# Mutating a nanobody against a ChsH2 zinc ribbon protein

The target was a bacterial ChsH2 rubredoxin-like zinc ribbon domain-containing protein: MNRSGPIRIPFRYAAGETGSRFLVALRDDQRILGSRCTTCERVQCPASSFCPHCGGATPETVDVQPEGNLVSWTEIPGRGVYGLVRLEGADTALLHRLLGPSTTWAIGLRVRARFAEERTGSVCDIEGFEAMEGGRP

The starting nanobody was: EVQLVESGGGLVQPGGSLRLSCAASGGSIDLLIMGWFRQAPGKEREFVAAIIVLFGETAYADSVKGRFTISADNSKNTAYLQMNSLKPEDTAVYYCAKMDYFFPSDWGQGTLVTVSS

Predicted structure:
Amino acid sequence: MNRSGPIRIPFRYAAGETGSRFLVALRDDQRILGSRCTTCERVQCPASSFCPHCGGATPETVDVQPEGNLVSWTEIPGRGVYGLVRLEGADTALLHRLLGPSTTWAIGLRVRARFAEERTGSVCDIEGFEAMEGGRP
Amino acid sequence: EVQLVESGGGLVQPGGSLRLSCAASGGSIDLLIMGWFRQAPGKEREFVAAIIVLFGETAYADSVKGRFTISADNSKNTAYLQMNSLKPEDTAVYYCAKMDYFFPSDWGQGTLVTVSS
């Protein structure tokens, strides 16, 4: 198995049904899915088979927007810039690569997903998040 | 390939405390979401807690919120679960997991926690 790259999860083994729906929607339709908890009604993104807020079931998938706000960010020397992004429609933040130099980023900055041109059914089908035009906090 | 080894389980009385450890090898946990899950006899494995290691952001199942604390120590490549105010219903095998965004993808062998008077 290749040791490089931040995400190396095999589609069929790690995702389960909910995760498979997320990865297929991302790969085929450039759609980002969340899941709604039947108990607390919060939406997790990425879609998950369990609610991290209350532990309840999350059988319903819902679309979230491919844009949102940067909640937090950091640079890892030699490995790039990473952030927590809360997408519109989601109640959780998504960890992903940020595209651009570390001088770009501020908490609250508007960001959008950049989708990879060639998609393989992994979270890297989002290449990363980039600052939106006019996205200063 | 990341390997996870849990430790710290045991027998404890109700109201007691235990700290579980999950040592990782074969890769750094700093870009990972680390989780704890548990499985009581005859039940499905259920979520307990998770941490986005890089940012220290945590999530908890309602049943453990306020009693359990997940943490990570990047210098030791280890995640922890501090369990306080333990109840008999916390009795389970506890599993550490590496989470690739959505789902646990690598599991430890599990460590048994028994809460009994």

All structures and outcomes here were computed, not measured. Numbering runs sequentially along each chain.

The binder's CDR2 loop lay across target strands bearing Thr74, Leu84 and Leu95. CDR1 reached target Arg79 and Tyr82, the framework met the loop containing Phe50 and Pro52, and CDR3 sat by Pro46 and Val123. Mutations below are in the binder, and each candidate is compared with the parent, the best design up to that point.

## Phe55 to Val, Glu57 to Leu, Tyr101 to Glu

Making these mutations sent predicted binding sharply down. In the parent, CDR2's Phe55 covered the target strands, Glu57 touched Leu84, and CDR3's Tyr101 hydrogen-bonded to Leu95's backbone. Removing both rings probably cost nonpolar contact, but the candidate had no reliable pose to examine.

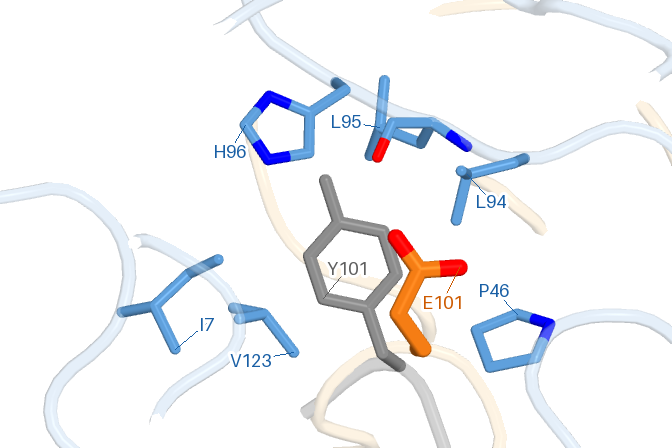
Tyr101 to Glu, overlaid on the parent's pose near target Pro46, Leu95 and Val123, with the old side chain gray, the new orange and target residues blue. In every panel, a dashed line is a polar contact in that particular model; the text counts only contacts that most of the models share.

## Ile52 to Asn, Leu54 to Phe

This CDR2 pair was tried, and modelled binding dropped steeply, leaving no trustworthy pose. Ile52 had rested against target Leu84 and Leu95, and Leu54 against Thr74 and Ile76. A polar amide beside leucines, or a bulkier ring, could each have fitted poorly.

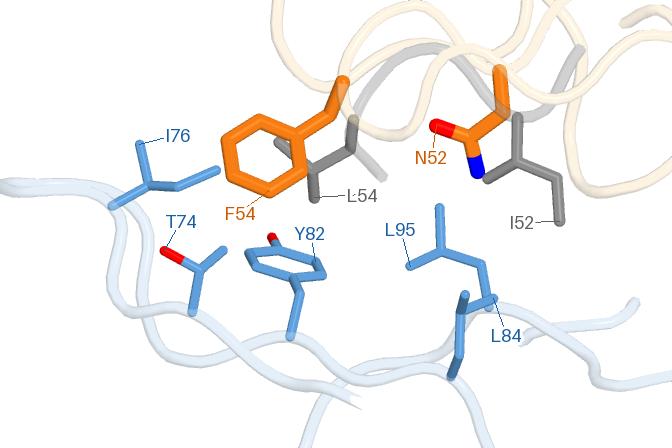
Ile52 to Asn and Leu54 to Phe, by target Thr74, Ile76, Leu84 and Leu95.

## Phe103 to Ile

With this CDR3 mutation, the binder was predicted to bind more tightly. Phenylalanine had touched target Gly19; isoleucine met Ala15, while binder Pro104 gained contact with Phe50. A compact, branched side chain may have settled more easily against this helical surface. The candidate became the parent.

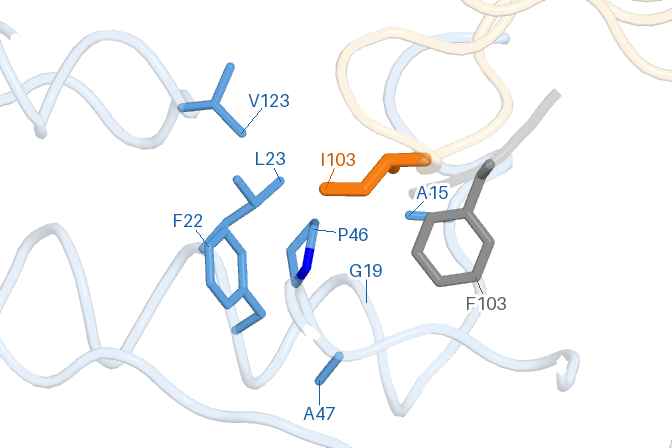
Phe103 to Ile, near target Ala15, Gly19, Phe22 and Leu23.

## Glu57 to Val, Phe102 to Trp

Making both mutations raised predicted binding. In CDR3, Trp102 kept phenylalanine's contacts with target Phe50 and Pro52 and extended to Pro46, plausibly because broad rings stack well against prolines. Val57 only grazed Leu84 but removed a charge beside it. Their contributions were not separated, and both were kept.

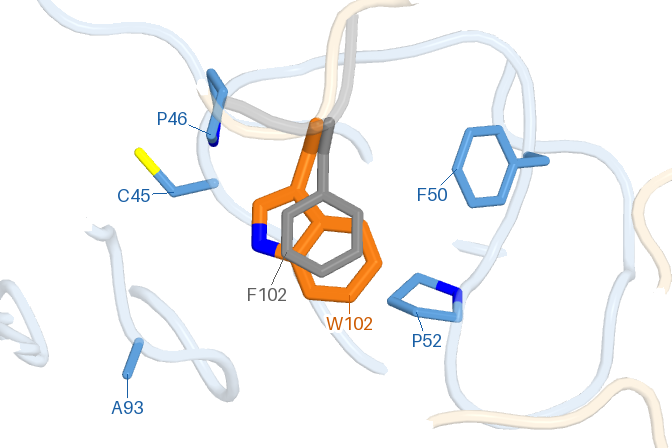
Phe102 to Trp, among target Pro46, Phe50 and Pro52.

## Asp30 to Arg, Tyr101 to Phe

When these were tried, modelled binding held about steady. CDR1's Asp30 gave up its salt bridge with target Arg79, and the arginine lay against Ile76 instead. Phe101 added Pro46 and Leu94 to tyrosine's contacts with Leu95, His96 and Val123. Gains and losses may have cancelled, and the parent stayed.

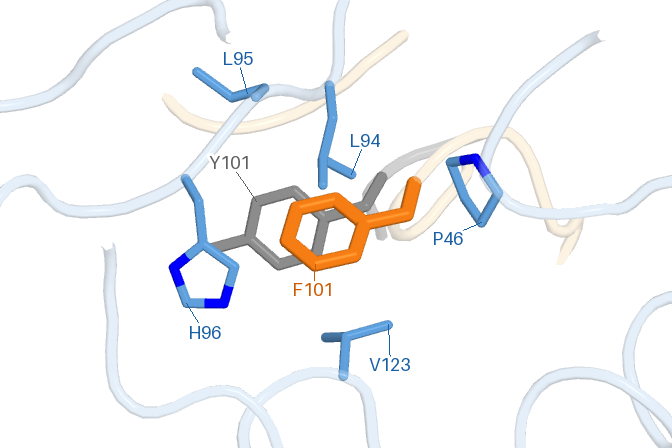
Tyr101 to Phe, near target Pro46, Leu94, Leu95, His96 and Val123.

## Tyr101 to Trp

With tryptophan here, the binder appeared in the model to bind about as tightly. The larger ring newly reached target Phe22, Pro46, Leu94 and Ile126 and hydrogen-bonded to Leu95's backbone. Those additions brought no clear advantage, so the parent was retained.

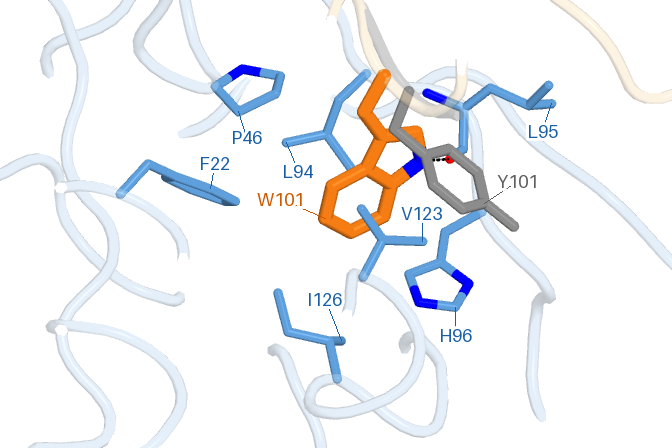
Tyr101 to Trp, among target Phe22, Pro46, Leu95 and Ile126.

## Phe55 to Tyr, Tyr101 to Gly

Making this pair cut predicted binding heavily, and no dependable pose emerged. Tyrosine added a hydroxyl to a ring already close against the target strands, while glycine removed the side chain touching Leu95, His96 and Val123. This candidate alone could not show which mattered.

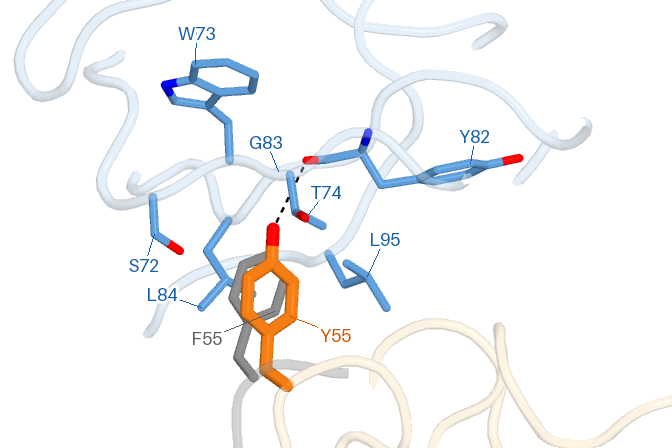
Phe55 to Tyr, against target Ser72, Thr74, Leu84 and Leu95.

## Phe55 to Asn

Asparagine was tried alone, and modelled binding fell drastically, with no credible pose. Phe55 had spanned target Ser72, Trp73, Thr74, Gly83, Leu84 and Leu95. A small polar amide presumably could not cover that patch, suggesting that the ring anchored the interface.

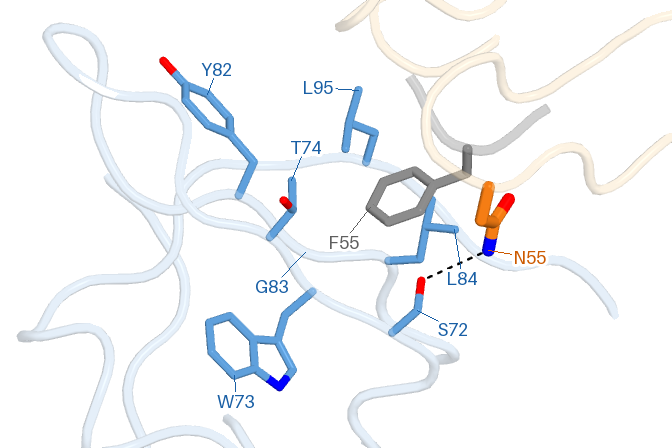
Phe55 to Asn, by target Ser72, Trp73, Gly83 and Leu84.

## Asp100 to Glu, Tyr101 to Gly

With these CDR3 mutations, the binder was predicted to bind more tightly. The longer Glu100 reached target Val123, which aspartate had only brushed. Gly101 lost tyrosine's contacts, but binder Trp102 gained hydrogen bonds to Ser48 and Ala93, and Pro104 formed a backbone bond with Ala15. Glycine's flexibility may have let the loop resettle.

Both were carried forward. Since glycine was tolerated here, Tyr55 became the likelier cause of the earlier drop.

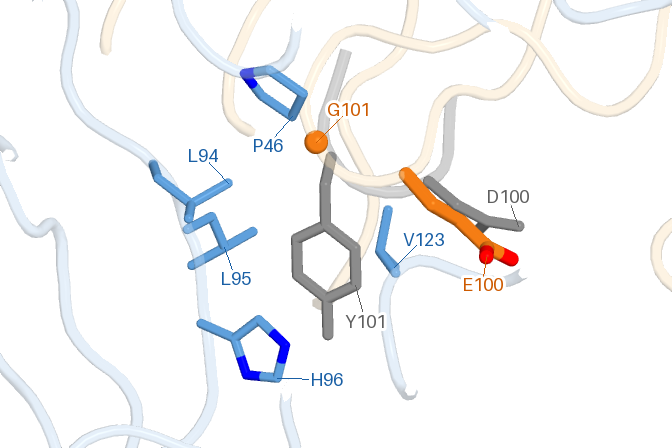
Asp100 to Glu and Tyr101 to Gly, near target Pro46, Leu94 and Val123.

## Ser28 to Ala, Leu32 to Ser, Ile33 to Thr

Making these CDR1 mutations increased predicted binding. Ser28 had only skimmed target Arg79, and none of the new residues touched the target consistently, so their own contacts did not explain the gain. Elsewhere, binder Ile52 met Leu95, and Trp102 exchanged its Ala93 hydrogen bond for one with Thr92, hinting at an indirect effect. All three entered the parent.

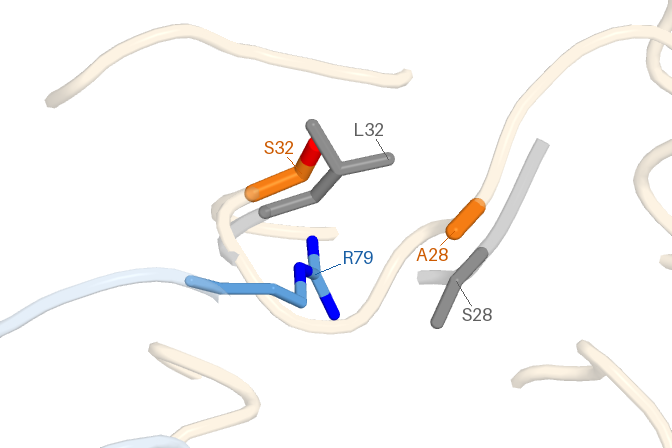
Ser28 to Ala and Leu32 to Ser, with target Arg79.

## Phe55 to Trp, Gly101 to Arg, Ile103 to Tyr

This trio was tried, and modelled binding dropped sharply. Trp55 added a hydrogen bond to target Ser72, but Arg101 hardly reached His96. Tyr103 touched only Gly19, whereas isoleucine by now also met Ala15, Phe22, Leu23 and Pro46. The pose shifted and binder Ile52 left Leu84 and Leu95, suggesting too much combined bulk.

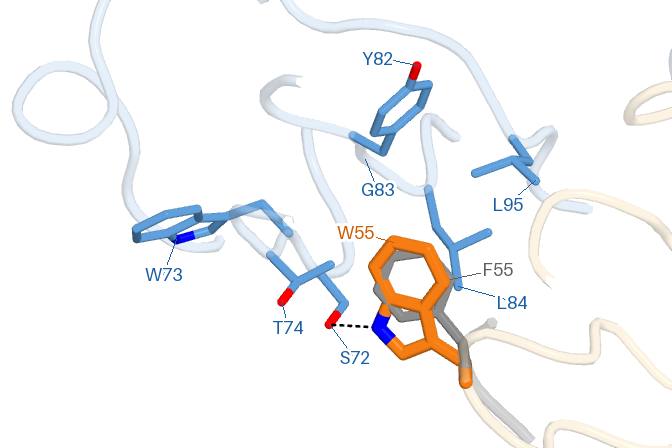
Phe55 to Trp, against target Ser72, Tyr82, Leu84 and Leu95.

## Leu31 to Asn, Pro104 to Ala

With these mutations, the binder was predicted to bind far less tightly, and its placement became uncertain. CDR1's Leu31 had leaned against target Tyr82, and CDR3's Pro104 against Ala15. Losing either the nonpolar leucine or proline's rigidity could have been responsible.

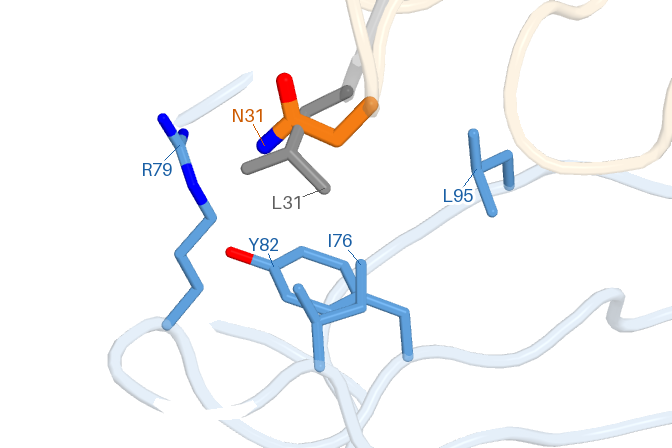
Leu31 to Asn, near target Ile76, Arg79 and Tyr82.

## Pro104 to Ile

Making this mutation left predicted binding essentially unchanged, and the parent stayed. Isoleucine preserved the backbone hydrogen bond to target Ala15, although binder Trp107 lost contact with Ala14. Proline itself thus seemed dispensable, casting more suspicion on Asn31 in the previous candidate.

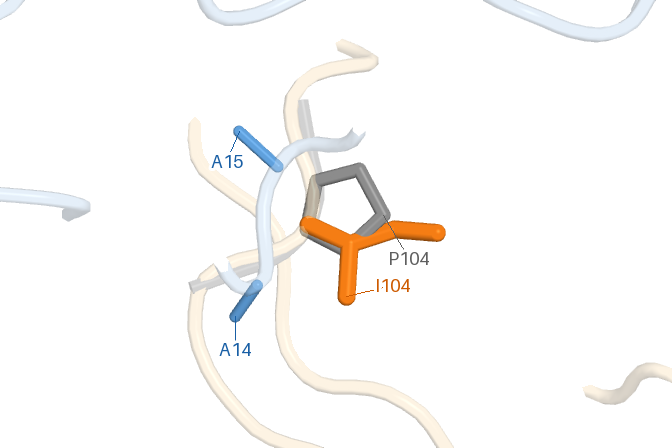
Pro104 to Ile, beside target Ala14 and Ala15.

## Leu54 to Phe, Val57 to His, Ile103 to Leu

When these were tried, modelled binding fell steeply. Phe54 kept target Thr74 and Ile76 but lost Tyr82 and Leu95. His57, like valine, scarcely touched Leu84, and Leu103 lost Ala15. The substitutions stayed largely nonpolar, so shape may have been the problem, though none was tested alone.

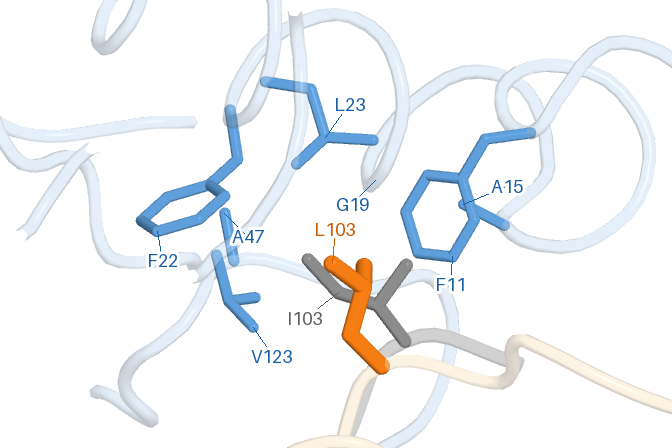
Ile103 to Leu, near target Ala15, Gly19, Phe22 and Leu23.

## Leu31 to Arg

With arginine here, the binder was predicted to bind less tightly. It added a hydrogen bond to target Tyr82 and contacts with Ile76 and Arg79, but brought its positive charge close to Arg79's. Repulsion may have outweighed those additions; binder Trp102 also lost Thr92.

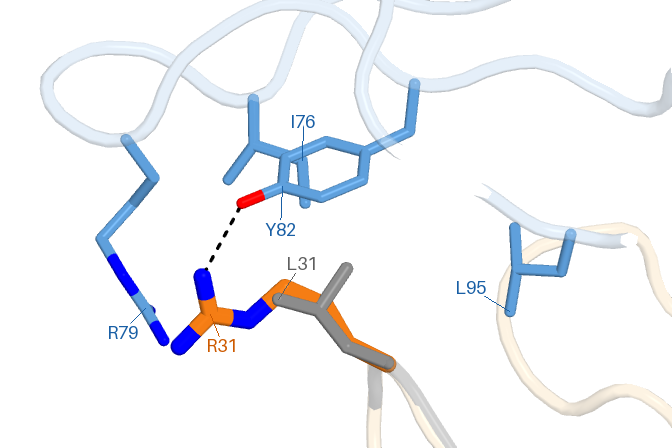
Leu31 to Arg, beside target Ile76, Arg79 and Tyr82.

## Gly101 to Trp

Making this mutation lowered predicted binding. Where glycine had merely brushed target Pro46, tryptophan reached from Phe22 to Ile126. However, binder Trp102 lost Thr92, and Trp107 lost its hydrogen bond to Ala14. A ring tolerated in an earlier parent apparently disturbed the resettled loop.

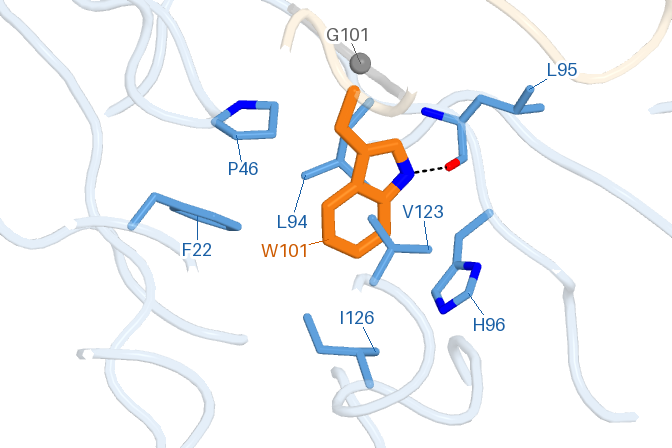
Gly101 to Trp, among target Phe22, Pro46, Leu94 and Ile126.

## Phe55 to Val, Glu100 to Phe

This pair was tried, and modelled binding dropped. Phe100 extended beyond target Val123 to Pro46, Leu94 and His96, but Val55 retained only Leu84 from the patch that phenylalanine had covered. The added CDR3 contacts probably could not make up for that loss.

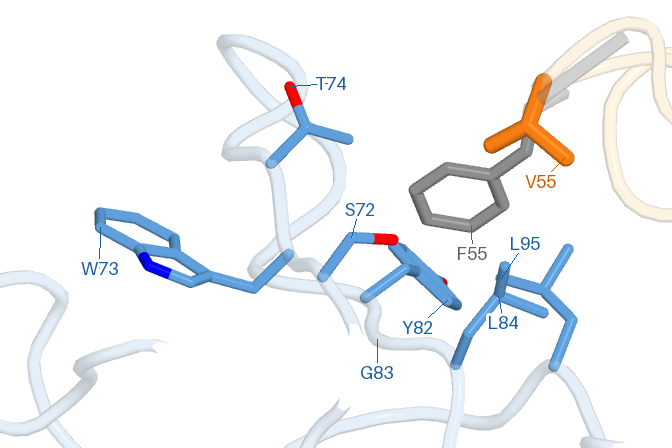
Phe55 to Val, by target Thr74, Gly83, Leu84 and Leu95.

## Leu31 to Ile, Phe55 to Tyr

With these mutations, the binder appeared in the model to bind less tightly. Ile31 still touched target Tyr82. Tyr55 hydrogen-bonded to Thr74 but lost Trp73 and Gly83, while binder Ile52 and Leu54 also shed contacts. The hydroxyl may have displaced CDR2, although a role for Ile31 was not excluded.

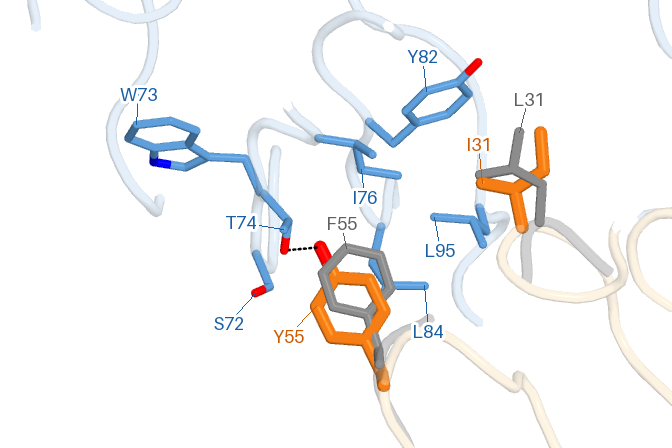
Leu31 to Ile and Phe55 to Tyr, near target Thr74, Tyr82 and Leu84.

## The resulting design

The best design carried Ser28 to Ala, Leu32 to Ser, Ile33 to Thr, Glu57 to Val, Asp100 to Glu, Tyr101 to Gly, Phe102 to Trp and Phe103 to Ile. It was predicted to bind far better than the starting nanobody, with a confidently modelled interface.

Its sequence was: EVQLVESGGGLVQPGGSLRLSCAASGGAIDLSTMGWFRQAPGKEREFVAAIIVLFGVTAYADSVKGRFTISADNSKNTAYLQMNSLKPEDTAVYYCAKMEGWIPSDWGQGTLVTVSS

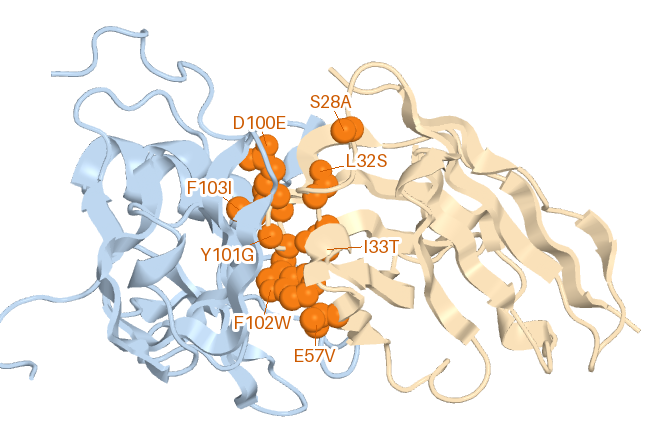
The final complex, with the target pale blue, the binder pale orange and side chains that differ from the start as orange spheres.

## What this target wants from a binder

The predictions favored a nonpolar CDR2, with binder Phe55 flanked by aliphatic Ile52 and Leu54 over the target strands. Every candidate that replaced Phe55 fared worse, though only asparagine was tested alone. In CDR1, they favored Leu31 against target Tyr82, without a positive charge there to face Arg79.

In CDR3, the favored arrangement was Glu100 reaching target Val123, a flexible Gly101, a broad Trp102 against Phe50, Pro52 and Thr92, and a branched Ile103 against the helical surface. Position 104 accepted proline or isoleucine, both preserving the backbone bond to Ala15. Framework Phe37 and Phe47, never varied, also covered target Phe50.

The predictions argued against adding bulk or hydrogen bonds for their own sake, since such local gains repeatedly came with lost contacts elsewhere in the binder.